Side-chain swaps in a nanobody designed against a winged helix-turn-helix regulator

The target is a winged helix-turn-helix transcriptional regulator from the PVC group.

Target sequence: MANEATKNLTDLAEVFKALGHPTRLWIVRNLARQEMCVCDFVAGTGEEFSAVSQHLNVLKKARVVESEKRGKHVFYKLVYQCIPWLIDCMEVRNEVLQLSPQEQLAIAEQQRQKLIEYLKTLPLK

Starting nanobody, numbered sequentially along the chain: QVQLVESGGGLVQAGDSLTLSCAASGRTDDIPAMGWFRQHPGKEREFVASITVENGLIYYADSVKGRFTISRDDVKNMVYLQMNSLKPEDTAVYYCAALVDESGSGETDYDYYWGQGTQVTVSS

All structures are predicted, and every binding outcome is inferred from them without any measurement.

The first step, Y112W in the binder's CDR3, is predicted to be binding-neutral. Y112 lies against target V42 and G46 and hydrogen-bonds to the backbone of V42. Tryptophan covers the same residues, adds A43 and bonds to the backbone of E47 instead. Elsewhere, a salt bridge from binder E107 to target K69 gives way to one from binder D101 to target K72. These exchanges seem to balance, and the starting design remains the reference, the best design so far.

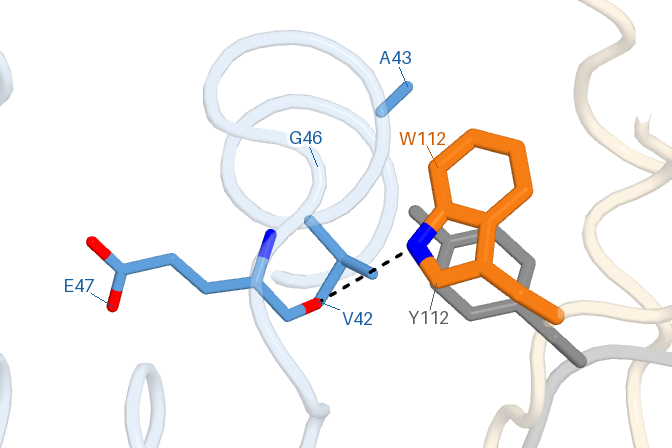
Y112W beside target V42, A43, G46 and E47, with the old side chain in gray, the new one in orange and the target in blue. Throughout, dashed lines are the polar contacts of just the one model drawn; the description keeps to bonds found in a majority of the models.

T52F, in CDR2, is predicted to be strongly unfavorable for binding. T52 rests against target D40 and hydrogen-bonds to it. The phenylalanine variant cannot be placed reliably on the target, so its contacts are unknown. A likely explanation is that a bulky ring without a donor suits this spot beside a carboxylate poorly. T52 stays.

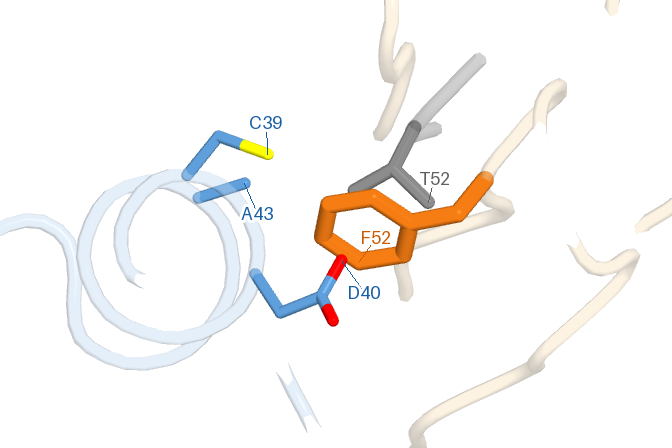
T52F with target C39, D40 and A43.

With Y110M in CDR3, the binder may well bind the target less avidly, according to the prediction. Y110 sits on a hydrophobic patch formed by target V38, C39 and F49. With methionine, the binding geometry becomes uncertain. Although methionine is also hydrophobic, its flexible chain may be a poor substitute for a broad, rigid ring. The reference is unchanged.

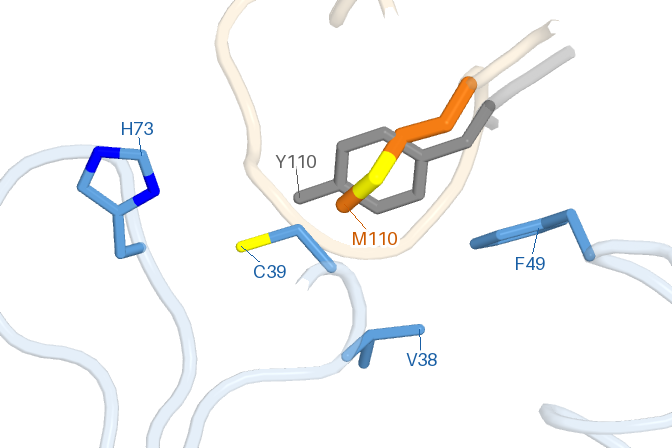
Y110M with target V38, C39, F49 and H73.

With T108E introduced in CDR3, the predicted affinity rises. T108 only grazes target F49. The longer glutamate lies along V38, F49, H73 and V74 and hydrogen-bonds to the backbone of V74, linking the hydrophobic patch to a target strand. Binder Y110 gains a hydrogen bond to H73, and the E107 salt bridge is again exchanged for that between D101 and target K72. Greater reach probably explains the gain better than charge, since E108 forms no salt bridge itself. This variant becomes the reference.

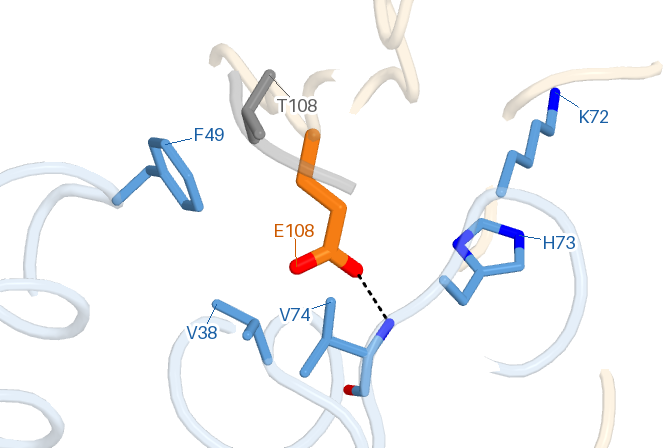
T108E with target V38, F49, K72, H73 and V74.

Binding-wise, the N55R variant is predicted to be improved. In the current reference, N55 of CDR2 makes only marginal contact with target D40. Arginine forms a salt bridge with D40 and a hydrogen bond to the backbone of E35, while binder E108 loses contact with H73. A long, positive side chain appears well matched to this acidic part of the target. R55 joins E108 in the reference.

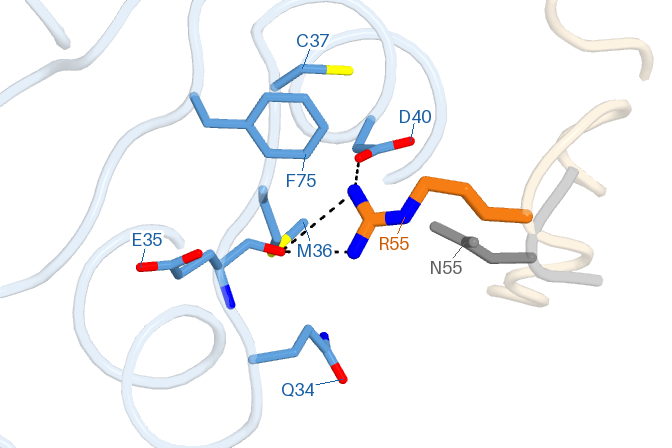
N55R with target Q34, E35, M36, C37, D40 and F75.

L57F, also in CDR2, is predicted to be neutral for binding. L57 leans on target D40, and phenylalanine keeps that contact while extending to Q34. There is evidently room for a ring, but extra nonpolar surface against polar residues seems to add little. The reference retains L57.

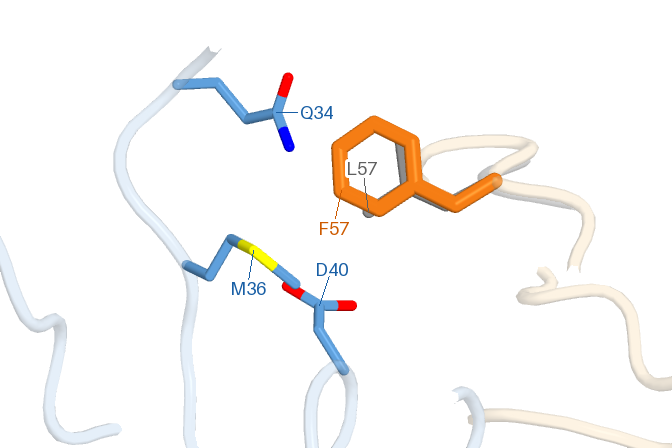
L57F with target Q34, M36 and D40.

The pair R55I and Y112L is computed to be highly unfavorable for binding. Isoleucine only brushes target Q34, E35 and D40, giving up the arginine's salt bridge and backbone hydrogen bond. Y112, which here covers target V42, G46 and E47 and bonds to the backbone of V42 and E47, becomes a leucine with no lasting target contact. Binder E108 also leaves F49, and new contacts with target K69 and H73 do not compensate. Both swaps remove interactions, so the loss cannot be assigned to either alone. Neither is kept.

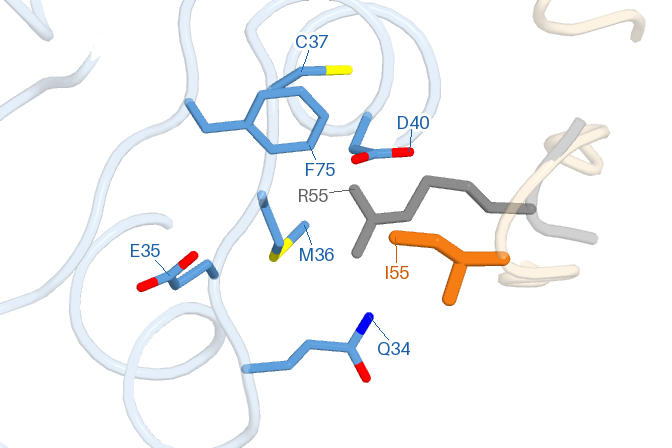
R55I with target Q34, E35, M36, C37, D40 and F75.

With L99I in CDR3, the binder is expected to bind the target much as before. Leucine touches target C39 and V42, whereas isoleucine shifts along the same helix to V42 and A43. Binder Y112 picks up contact with E48 and a hydrogen bond to the backbone of G46. Either aliphatic shape appears adequate for this nonpolar surface, and L99 stays.

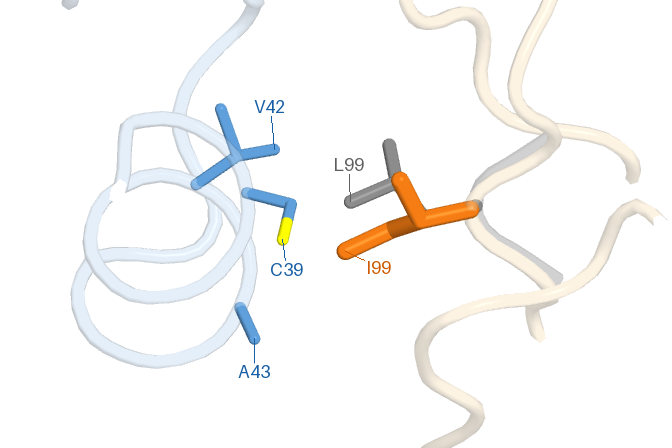
L99I with target C39, V42 and A43.

With R55L and Y112L introduced together, the predicted affinity falls sharply. Like isoleucine, L55 scarcely reaches target Q34, E35 and D40 and cannot replace the arginine's polar bonds. L112 again fails to hold the target, and binder E108 again loses F49. A salt bridge from binder D30 to target K72 and a hydrogen bond from D101 to H73 do not make up the difference. Because both pairs include Y112L, they do not show what an aliphatic residue at 55 costs by itself. The reference stands.

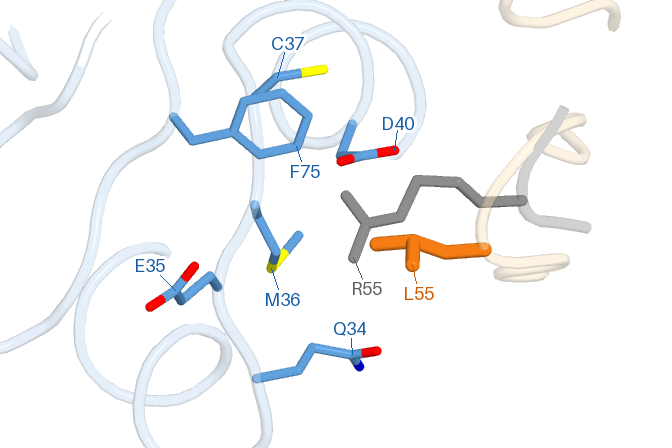
R55L with target Q34, E35, M36, C37, D40 and F75.

Binding-wise, the variant carrying L57Y and Y112W is improved in the prediction. Where L57 touches only target D40, tyrosine also meets Q34 and hydrogen-bonds to the backbone of E35. W112 keeps V42, G46 and the backbone bond to E47, and adds A43 while giving up the backbone bond to V42. Binder R55 now also rests on target F75. Y112W alone is neutral in the starting design, but that background differs and L57Y is not tried alone, so the gain belongs to the pair. Both swaps enter the reference.

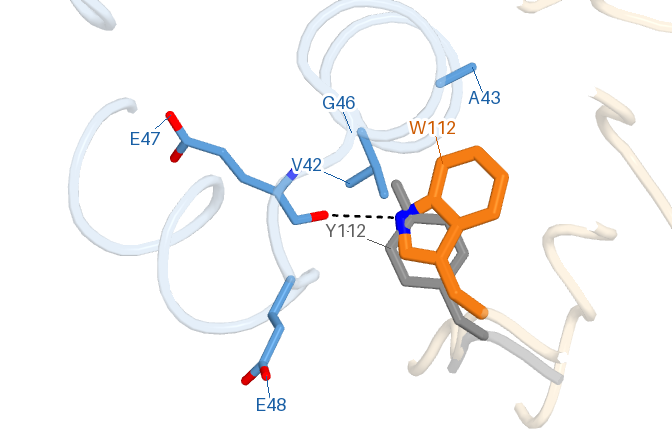
Y112W with target V42, A43, G46, E47 and E48.

Together, Y57F and Y110F are predicted to be binding-neutral. F57 holds target Q34 and D40 but lacks the hydrogen bond to E35. F110 stays on C39 and F49 and adds H73, while binder E108 regains H73 and V74, including the backbone bond. Set beside the methionine result, this suggests that the ring at 110 matters more than its hydroxyl, although the accompanying changes could mask a small cost. The reference keeps both tyrosines.

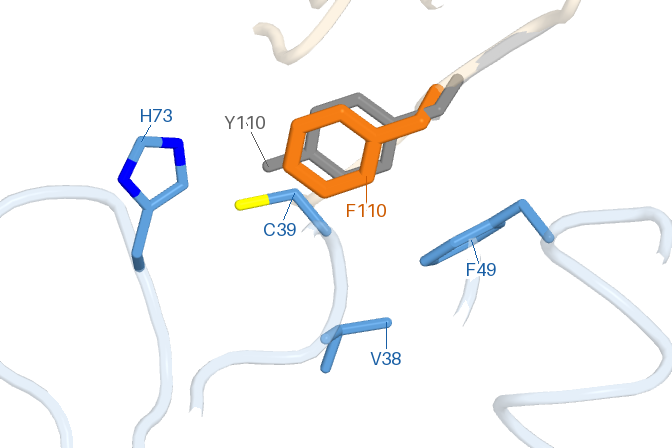
Y110F with target V38, C39, F49 and H73.

S50R combined with Y59W, both in the CDR2 region, is predicted to be unfavorable for binding. S50 hydrogen-bonds to the backbone of target A43, and arginine bonds to that of G44 as well. W59 preserves the tyrosine's contacts with W26, M36, A43 and G44 and adds a hydrogen bond to N30. Binder R55 gains packing against D40, while framework F37 loses target G46. The contacts do not readily explain the decline, though enlarging both residues may crowd a close-fitting surface. The pair is dropped.

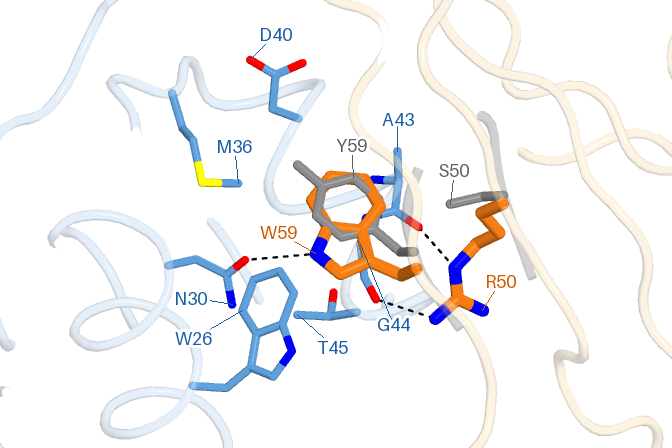
Y59W and S50R with target W26, N30, M36, D40, A43, G44 and T45.

With Y57F alone, the modelled binder may well bind the target just as before. The ring still meets target Q34 and D40, without the hydrogen bond to E35. Binder R55 loses F75 and Y59 loses M36, while E108 and Y110 both engage H73. The hydroxyl at 57 therefore seems dispensable, and its bond is unlikely to account for the earlier gain from L57Y with Y112W. Y57 remains in the reference.

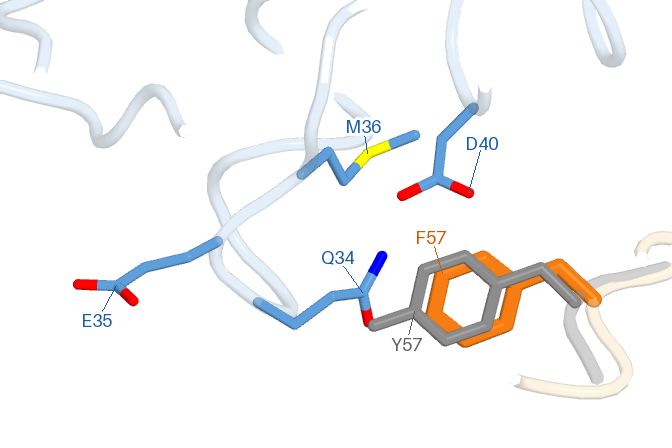
Y57F with target Q34, E35, M36 and D40.

With S50N and Y59V introduced, the computed affinity drops steeply. N50 keeps the serine's backbone bond to target A43 and presses against that residue. V59 still touches W26 and G44 but no longer reaches M36 or A43. Framework F47 loses target G46, binder Y57 trades its bond to E35 for one to N30, and Y110 bonds to H73. Reduced coverage at 59 is a plausible cause, but both unfavorable pairs at these positions also replace the small serine, which could matter as much. Neither swap is adopted.

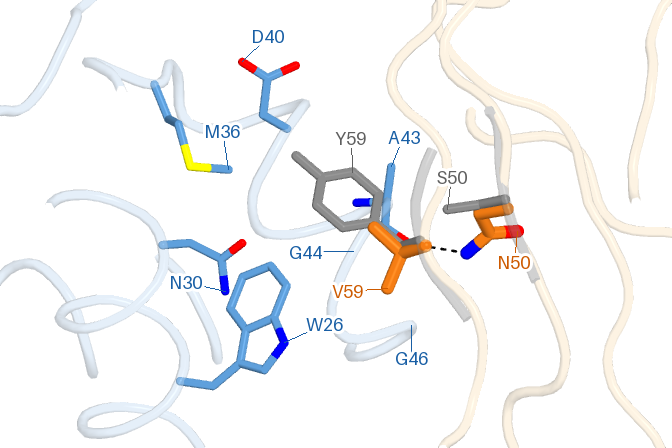
Y59V and S50N with target W26, N30, M36, D40, A43, G44 and G46.

Binding-wise, the R55K variant is predicted to be unchanged. Lysine preserves the salt bridge to target D40 but not the arginine's contact with F75, and binder Y110 gains a hydrogen bond to H73. Positive charge within reach of D40 thus appears more important than the particular group carrying it. R55 is retained.

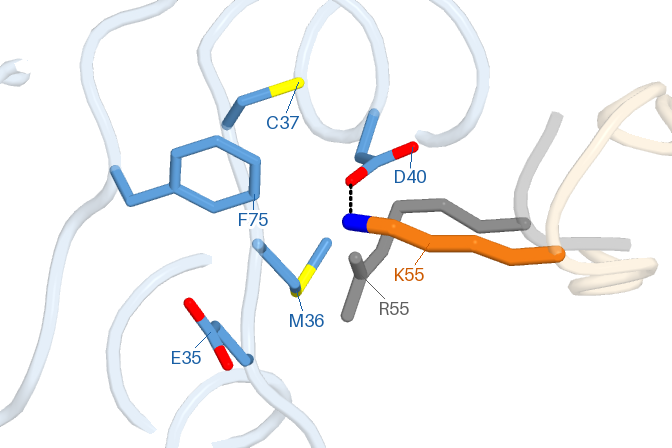
R55K with target E35, M36, C37, D40 and F75.

The best design overall carries N55R, L57Y, T108E and Y112W. It is predicted to bind far better than the starting nanobody, with moderate confidence in the modelled interface.

Final sequence: QVQLVESGGGLVQAGDSLTLSCAASGRTDDIPAMGWFRQHPGKEREFVASITVERGYIYYADSVKGRFTISRDDVKNMVYLQMNSLKPEDTAVYYCAALVDESGSGEEDYDWYWGQGTQVTVSS

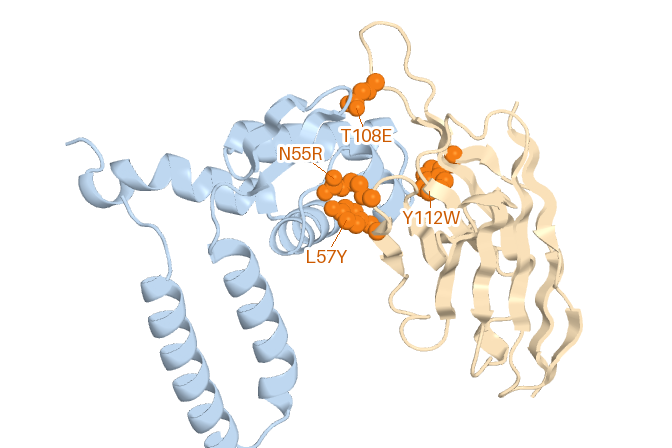
The whole final complex, with the target in pale blue, the binder in pale orange and side chains that differ from the start as orange spheres.

The predictions favor a binder that surrounds the target helix from V38 to T45, offering polar partners to D40 and hydrophobic cover to C39, V42, A43 and nearby F49. Near D40, they favor arginine or lysine at binder position 55, threonine over a bulky ring at 52, and tyrosine or phenylalanine at 57 when paired with W112. In CDR3, they favor leucine or isoleucine at 99, glutamate at 108 reaching toward target F49, an aromatic ring at 110, and a large aromatic residue at 112 over V42 and G46. S50 and Y59 are best left together against target A43 and its surroundings, with framework F37 and F47 meeting G46. The predictions argue against phenylalanine at 52, methionine at 110, aliphatic residues at both 55 and 112, and replacing S50 and Y59 with either arginine and tryptophan or asparagine and valine.